Client: The target is small ribosomal subunit protein bS6 from Nitrospirota: MNIYESMIILNAAISDEEADTAVTRIKDLITGQGGEVLKVDVWGRRKLSYEIKKQKKGLYVLLFYKAPASTIRKLEELFKVFDTVVKYIIFRLGRKQVQNLEKAEPATETPAEQKIQG

My starting binder is a nanobody of 116 residues: EVKLVESGGGLVQPGGSLRLSCAASGSISSFLFVGWYRQTPGKQRDLVADISKDGSTDYGDSVKGRFTISRDNTKNTVYLQMNSLKPEDTAVYYCYGIEVFRADYWGQGTQVTVSS

A model of the two together, with the target as the first chain:
């Protein structure tokens, strides 16, 4: 099991309900692979530094999650075909980064939300 | 709705071989991934092997070099060739599939028992 951080930029034109649906599908893929979502941090709609896929704004979602390394390949393939995802970056966190994450972010996970299996 | 049905499980001696099949009721050619998980009582399901839409494969560390996954899109079937079986491979083996817009698909499982 590794700990990951992913910045996902969604199409800013989608509704909040559509954004929630997209984030839920991503979380379900993670949990379906035996992972656990640690935190979801929605940064909101922000101006892009330059136009991406004819978009000048994106909806920024930061995810922290624990998953087997094999999950990353599946997430990347989902992101490539998932029309709502404009851009993504996936980082594997080291031990120090995980410790800082636990200290800097009070437990935001609700057991029911983070432990709901798809 | 696609249904996945596993077959080929059974009892085998250590060092033996088995071939598992997963028959789909519909097309699997559009699936992002198809593959196999296994589960022993009281543990989470572990990845055994999967194969992507473009044919790339991944294996769990404990089975690399011993197991081989393949898919036949014309028969909508996924195969797992298991060689050099060990008692530690004893588990229920589940076929699974991943589509973009639908939930993950899981079979009912087939028991594999490796015992002298």
């Amino acid at each position: 099991m590794n700990i990951y951080e992913s910045m996902i930029i969604l199409n800013a034109a989608i509704s909040d309900e559509e954004a929630d649906t997209a984030v839920t599908r991503i979380k379900d893929l993670i949990t379906g692979q035996g992972g656990e979502v640690l935190k979801v941090d929605v940064w909101g709609r922000r101006k892009l530094s330059y136009e991406i896929k004819k978009q000048k704004k994106g909806l920024y979602v930061l995810l922290f999650y624990k998953a087997p390394a094999s999950t990353i390949r599946k997430l990347e393939e989902l992101f490539k075909v998932f029309d709502t995802v404009v851009k993504y970056i996936i980082f594997r966190l080291g031990r120090k980064q995980v410790q800082n994450l636990e200290k800097a972010e009070p437990a935001t996970e609700t057991p029911a939300e983070q432990k709901i299996q798809g | 709705e696609v249904k996945l049905v596993e077959s080929g499980g059974g009892l085998v001696q250590p060092g033996g071989s088995l071939r598992l099949s997963c028959a789909a009721s519909g097309s699997i050619s559009s699936f992002l991934f198809v593959g196999w998980y296994r589960q022993t009582p009281g543990k989470q399901r572990d990845l055994v092997a999967d194969i992507s839409k473009d044919g790339s494969t991944d294996y769990g560390d404990s089975v690399k070099g011993r197991f081989t996954i393949s898919r036949d899109n014309t028969k909508n079937t996924v195969y797992l060739q298991m060689n050099s079986l060990k008692p530690e491979d004893t588990a229920v083996y589940y076929c699974y599939g991943i589509e973009v817009f639908r939930a993950d698909y899981w079979g009912q499982g087939t028991q594999v028992t490796v015992s002298s």

Where is the site?

Consultant: It spans the target's helical residues R25, D28, L29, G32, Q33, S70, R73, K74, E77, L78 and V81, plus M1, G34 and F82 in loops. All structures and binding outcomes here are predictions, with no measured affinities behind them. Numbering runs sequentially along each chain, with no antibody scheme. The starting nanobody, which the prediction cannot place reliably, is our initial reference, meaning the best design so far.

Client: Does D104E, in CDR3, improve complementarity with the target?

Consultant: No, predicted binding worsens. Glutamate keeps the negative charge and adds one carbon of reach, but neither version docks convincingly, so there are no contacts to explain the drop. D104 stays.

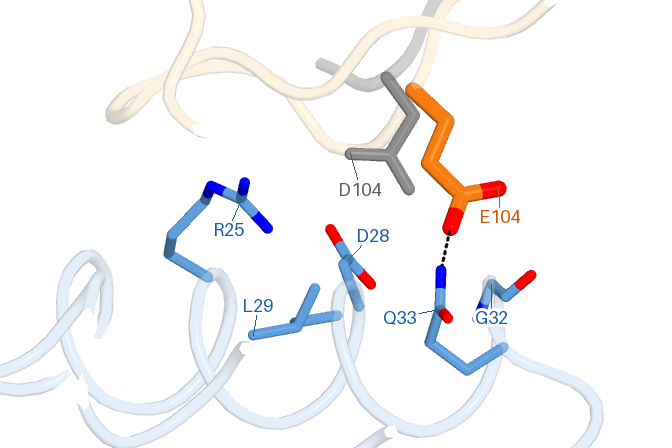
D104E near target R25, D28 and Q33, with the old side chain gray, the new one orange and target residues blue. Here and below, any dashes link polar atoms that lie close in one sampled model; only those that persist from model to model count as bonds in the text.

Client: Any binding penalty from V100P, also in CDR3?

Consultant: None; it's a predicted bonus, and this candidate becomes the reference. A well-defined complex now appears, with P100 resting against target V81 and its backbone hydrogen-bonding to target R25. Proline restricts the backbone, so it may hold the loop in a shape that suits the site.

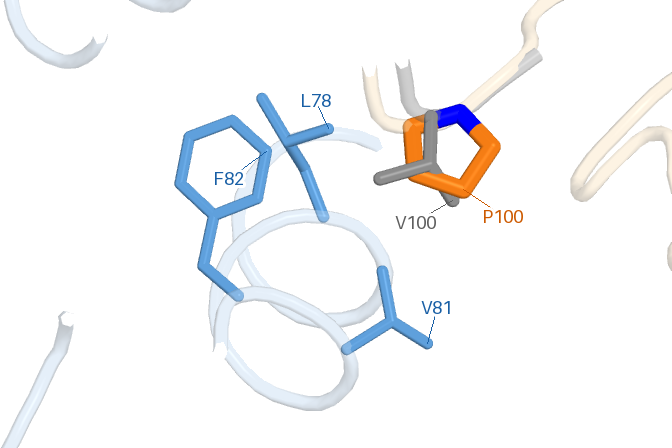
V100P with target L78, V81 and F82.

Client: What's L32Q, in CDR1, likely to do to binding?

Consultant: Likely diminish it sharply. The binder's L32 lies against target L78 and V81, and with glutamine the complex is no longer reliably placed. A polar amide is probably a poor partner for those hydrophobic side chains. The reference keeps leucine.

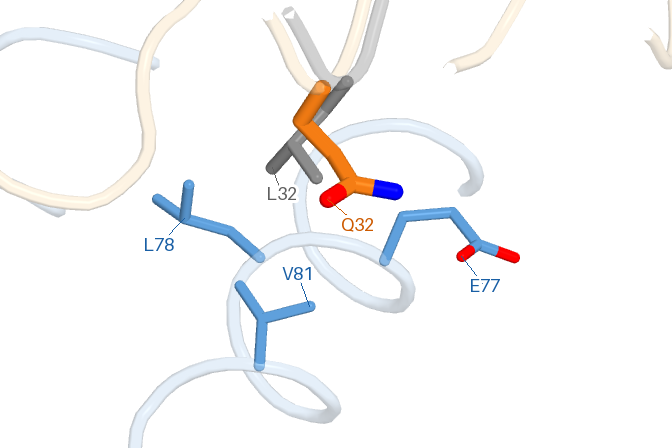
L32Q with target E77, L78 and V81.

Client: Is D50W/I98R a gain-of-affinity pair?

Consultant: No, it greatly reduces predicted affinity, and we leave it behind. D50 in CDR2 forms salt bridges with target R73 and K74, while I98 in CDR3 leans on K74. The candidate has no dependable docking. Removing an acid and adding a base beside two positive residues could each hurt, but their effects can't be separated.

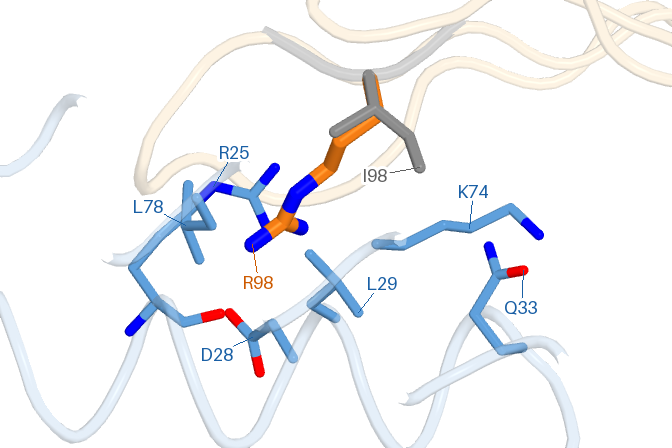
I98R, with the variant laid onto the earlier design's pose, near target L29, K74 and L78.

Client: Does A103G, in CDR3, improve the fit?

Consultant: Yes, modelled binding improves, making this the new reference. Alanine has no consistent target contact, and glycine only grazes target R25. Elsewhere, binder L32 gains contact with target E77 and binder Y96 hydrogen-bonds to target K74, although binder R102 loses its backbone hydrogen bond to R25. Glycine's flexibility may let the loop settle better.

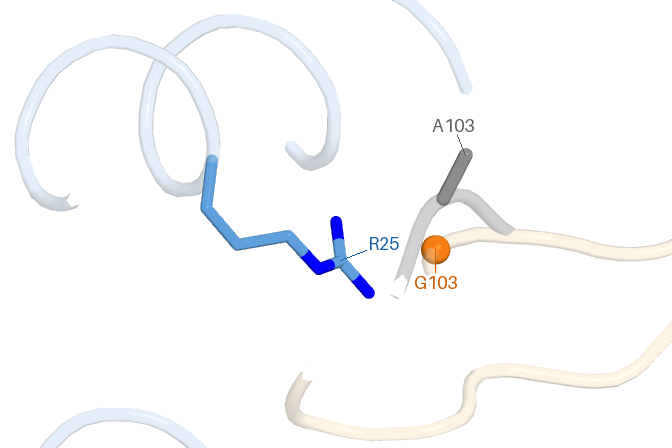
A103G with target R25.

Client: Any binding penalty from G103L/D104S?

Consultant: Yes, a large predicted penalty, so the reference stands. G103 brushes target R25 and D104 forms a salt bridge with it; after the substitutions, no reliable binding geometry remains. Serine cannot supply the charge, and leucine may crowd the loop. Either or both could be responsible.

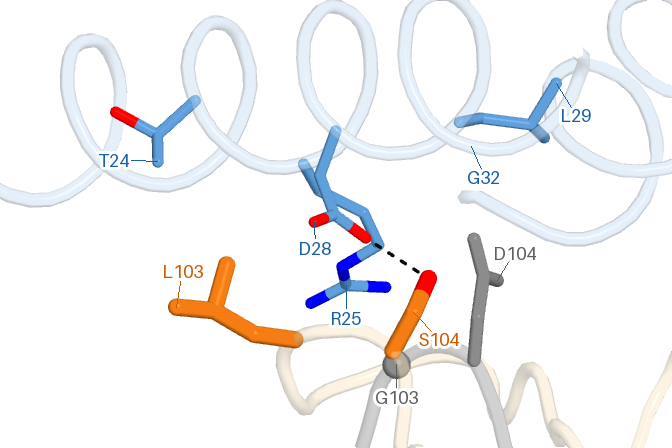
G103L/D104S with target R25, D28 and L29.

Client: What's D58E, in CDR2, likely to do?

Consultant: Likely little or nothing. D58 only skims target S70 and R73, whereas the longer glutamate sits against S70 and forms a salt bridge with R73. However, binder Y96 loses its hydrogen bond to target K74, which may offset the gain. We keep D58.

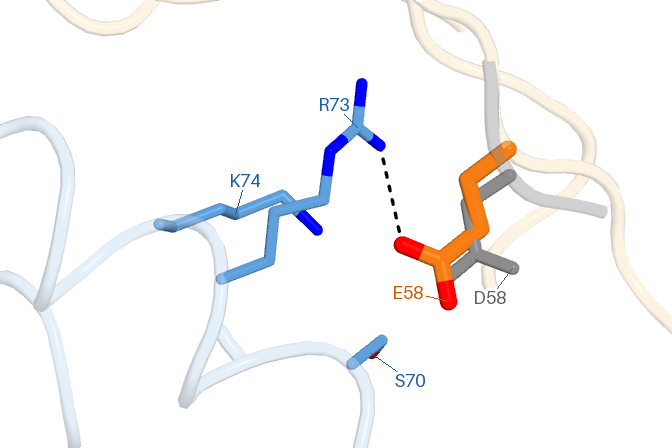
D58E with target S70, R73 and K74.

Client: Is F101L, in CDR3, a gain-of-affinity substitution?

Consultant: No, it reduces computed affinity, so F101 stays. Phenylalanine covers both V81 and F82 on the target, while leucine reaches only F82. Binder L32 also loses target E77, and binder Y96 loses its bond to target K74. The broad aromatic ring seems better suited to spanning this hydrophobic patch.

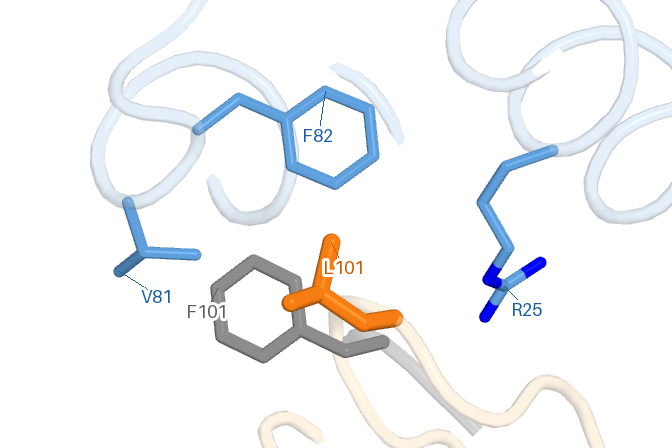
F101L with target R25, V81 and F82.

Client: Does D58Q improve complementarity?

Consultant: No, predicted binding is about unchanged, and so is the reference. Glutamine makes the same faint contacts with target S70 and R73, plus one with K74. Target R73 trades partners, losing its salt bridge to binder D50 and its hydrogen bond to the S56 backbone, but gaining a salt bridge to binder D54. With aspartate, glutamate and glutamine performing alike, charge at 58 looks optional.

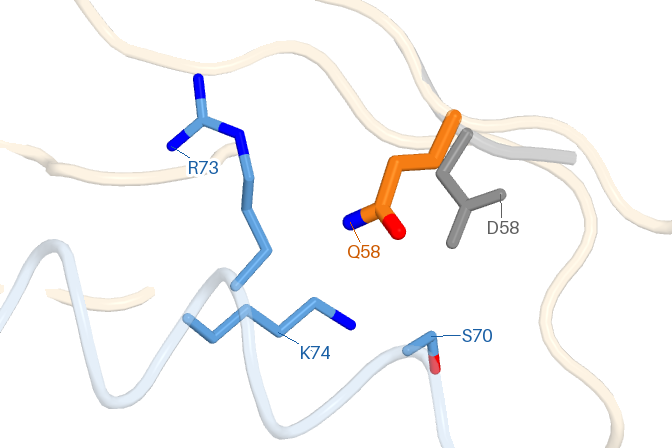
D58Q with target S70, R73 and K74.

Client: Any binding penalty from S52N, in CDR2?

Consultant: Yes, a predicted penalty. Serine and asparagine both make only glancing contact with target R73, so the contacts don't account for it. S52 stays.

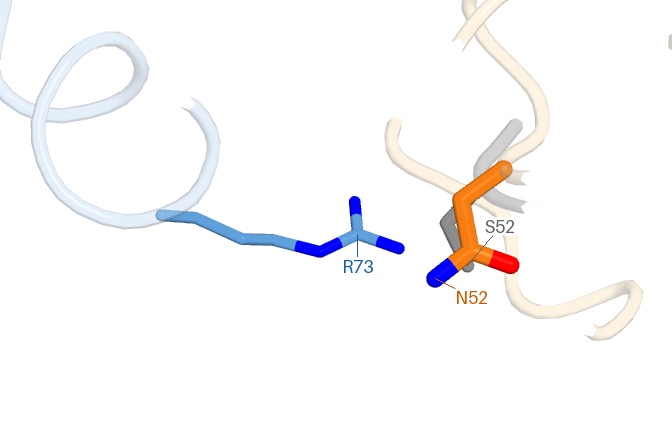
S52N with target R73.

Client: What's L32Y/F33L, in CDR1, likely to do?

Consultant: Likely diminish binding severely. Binder L32 fits against target E77, L78 and V81, and binder F33 lies along target R73, K74 and E77. The candidate can't be placed with any certainty. Tyrosine may be too bulky, or leucine may fail to replace a flat ring against those long side chains; the pair doesn't tell us which. Neither is kept.

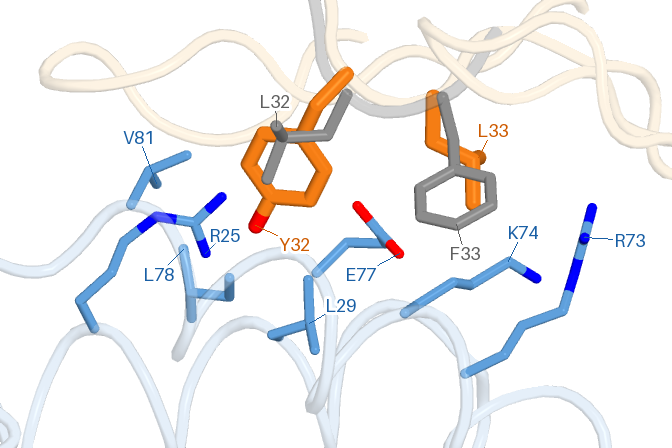
L32Y/F33L, with the variant laid onto the earlier design's pose, near target R73, K74, E77, L78 and V81.

Client: Is I98L/P100G a gain-of-affinity pair?

Consultant: No, it lowers predicted affinity, and the reference holds. Binder residue 98 shifts from target K74 to L29. Glycine at 100 gives up proline's contact with target V81 and its backbone bond to R25, merely brushing L78. Binder Y96 and the E99 backbone also lose their hydrogen bonds to target K74 and R25, respectively. This candidate alone can't apportion the loss.

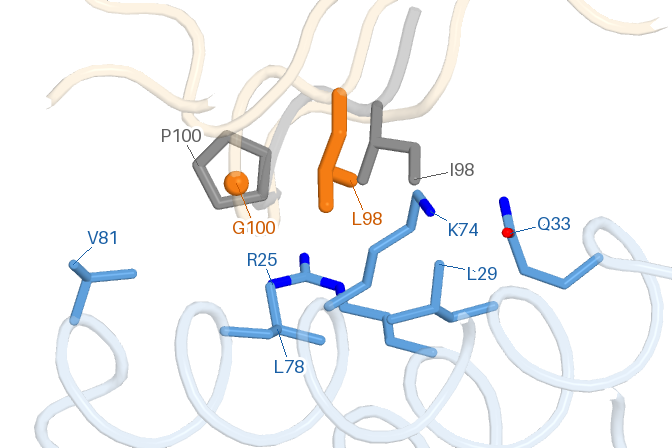
I98L/P100G with target R25, L29, K74, L78 and V81.

Client: Does P100G by itself improve the fit?

Consultant: No, modelled binding worsens. Glycine keeps the backbone hydrogen bond to target R25 but loses V81, and the same Y96 and E99 bonds disappear from the binder. So P100G is costly even without I98L. Proline stays, having outperformed both valine and glycine, plausibly by combining rigidity with a hydrophobic surface.

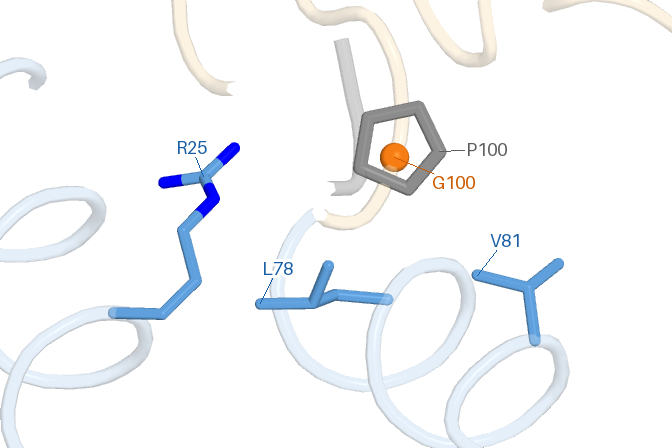
P100G with target R25, L78 and V81.

Client: Any binding penalty from E99Q, in CDR3?

Consultant: Yes, a heavy one in the prediction, so E99 stays. Both residues hydrogen-bond to target R25 through the backbone, and the only contact lost is between binder L32 and target E77. That hardly explains so large a drop. The negative charge may help shape the loop or attract this basic site from a distance, but that is conjecture.

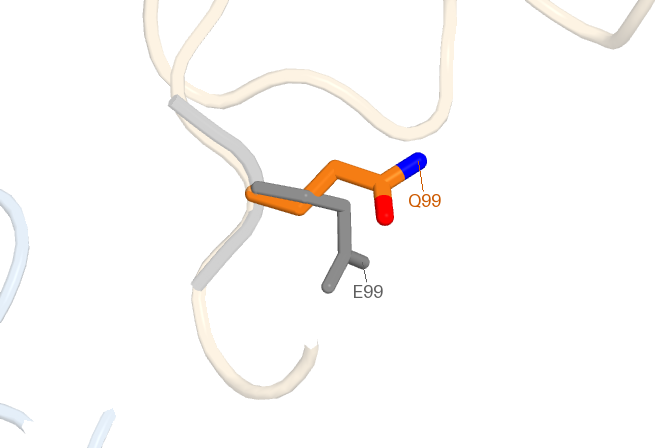
E99Q, with no target residue close enough to be drawn.

Client: What's L32I/Y96M, across CDR1 and CDR3, likely to do?

Consultant: Likely enhance binding, and it becomes the reference. Isoleucine keeps leucine's contacts with target E77 and L78 but loses V81. Methionine gives up tyrosine's hydrogen bond to target K74 and only lightly meets Q33 and K74 on the target. These contacts don't explain the gain, and neither substitution can be credited alone. The Y96 bond does appear dispensable in this combination.

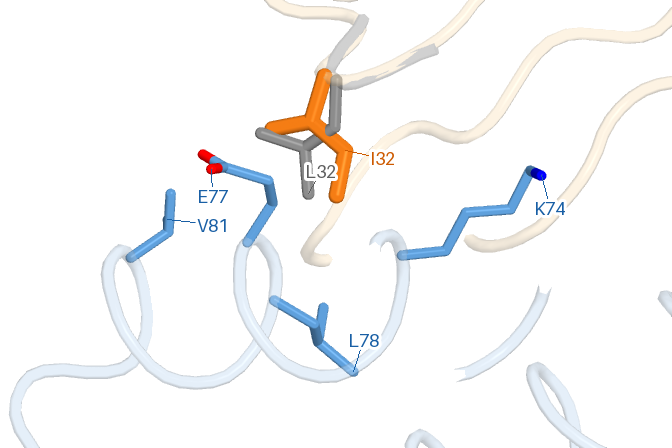
L32I with target K74, E77, L78 and V81.

Client: Is I32V/G103R a gain-of-affinity pair?

Consultant: No, it sharply reduces predicted affinity, so neither is adopted. The smaller valine meets target V81 in place of E77 and L78. Arginine turns glycine's faint contact with target R25 into a backbone hydrogen bond, but also brings a positive charge near that arginine. Poorer packing, repulsion or lost loop flexibility could each contribute.

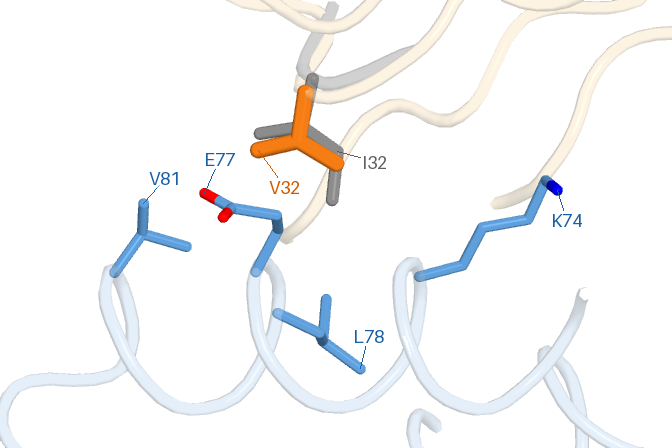
I32V with target K74, E77, L78 and V81.

Client: Which design comes out best overall?

Consultant: The one carrying L32I/Y96M/V100P/A103G, which has a confidently modelled interface and is predicted to bind far better than the start. Its sequence is: EVKLVESGGGLVQPGGSLRLSCAASGSISSFIFVGWYRQTPGKQRDLVADISKDGSTDYGDSVKGRFTISRDNTKNTVYLQMNSLKPEDTAVYYCMGIEPFRGDYWGQGTQVTVSS

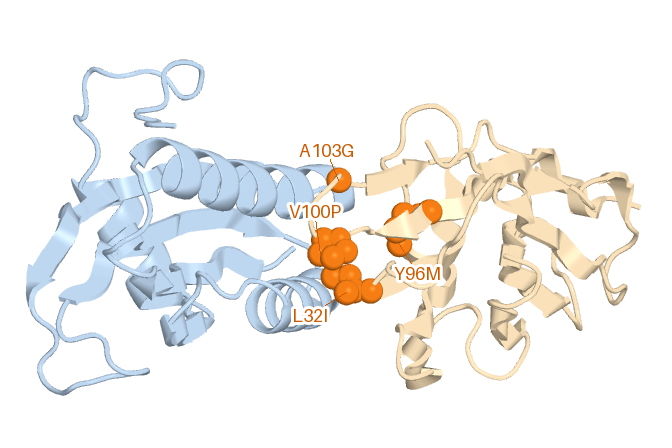
The whole final complex, with the target pale blue, the binder pale orange and side chains that differ from the start as orange spheres.

Client: So what does this target want from a binder?

Consultant: The predictions favor hydrophobic side chains in the middle of the site and acidic ones toward the target's basic residues. For the hydrophobic contacts, they favor a branched aliphatic residue at binder 32 against target E77 and L78, proline at 100 against V81, and an aromatic ring at 101 across V81 and F82. Binder F33 lies along target R73, K74 and E77, and binder I98 against L29 and K74, though neither is tested alone.

On the polar side, binder D50 pairs with target R73 and K74, and binder D104 with R25. The backbones of binder E99 and P100 also bond to R25, the S56 backbone to R73, and framework Y37 to target Q33. Binder D58 forms a salt bridge with R73 in this design, though that position appears tolerant. The predictions also favor glutamate at 99, serine at 52 and glycine at 103, with methionine at 96 supported only alongside I32.

They argue against glutamine at binder 32 or 99, leucine at 101, glycine at 100, asparagine at 52 and, on the starting sequence, glutamate at 104. More tentatively, since the evidence comes from paired substitutions, they favor avoiding bulk at 103, the loss of the acids at 50 and 104, and new positive charge near target R25 or K74.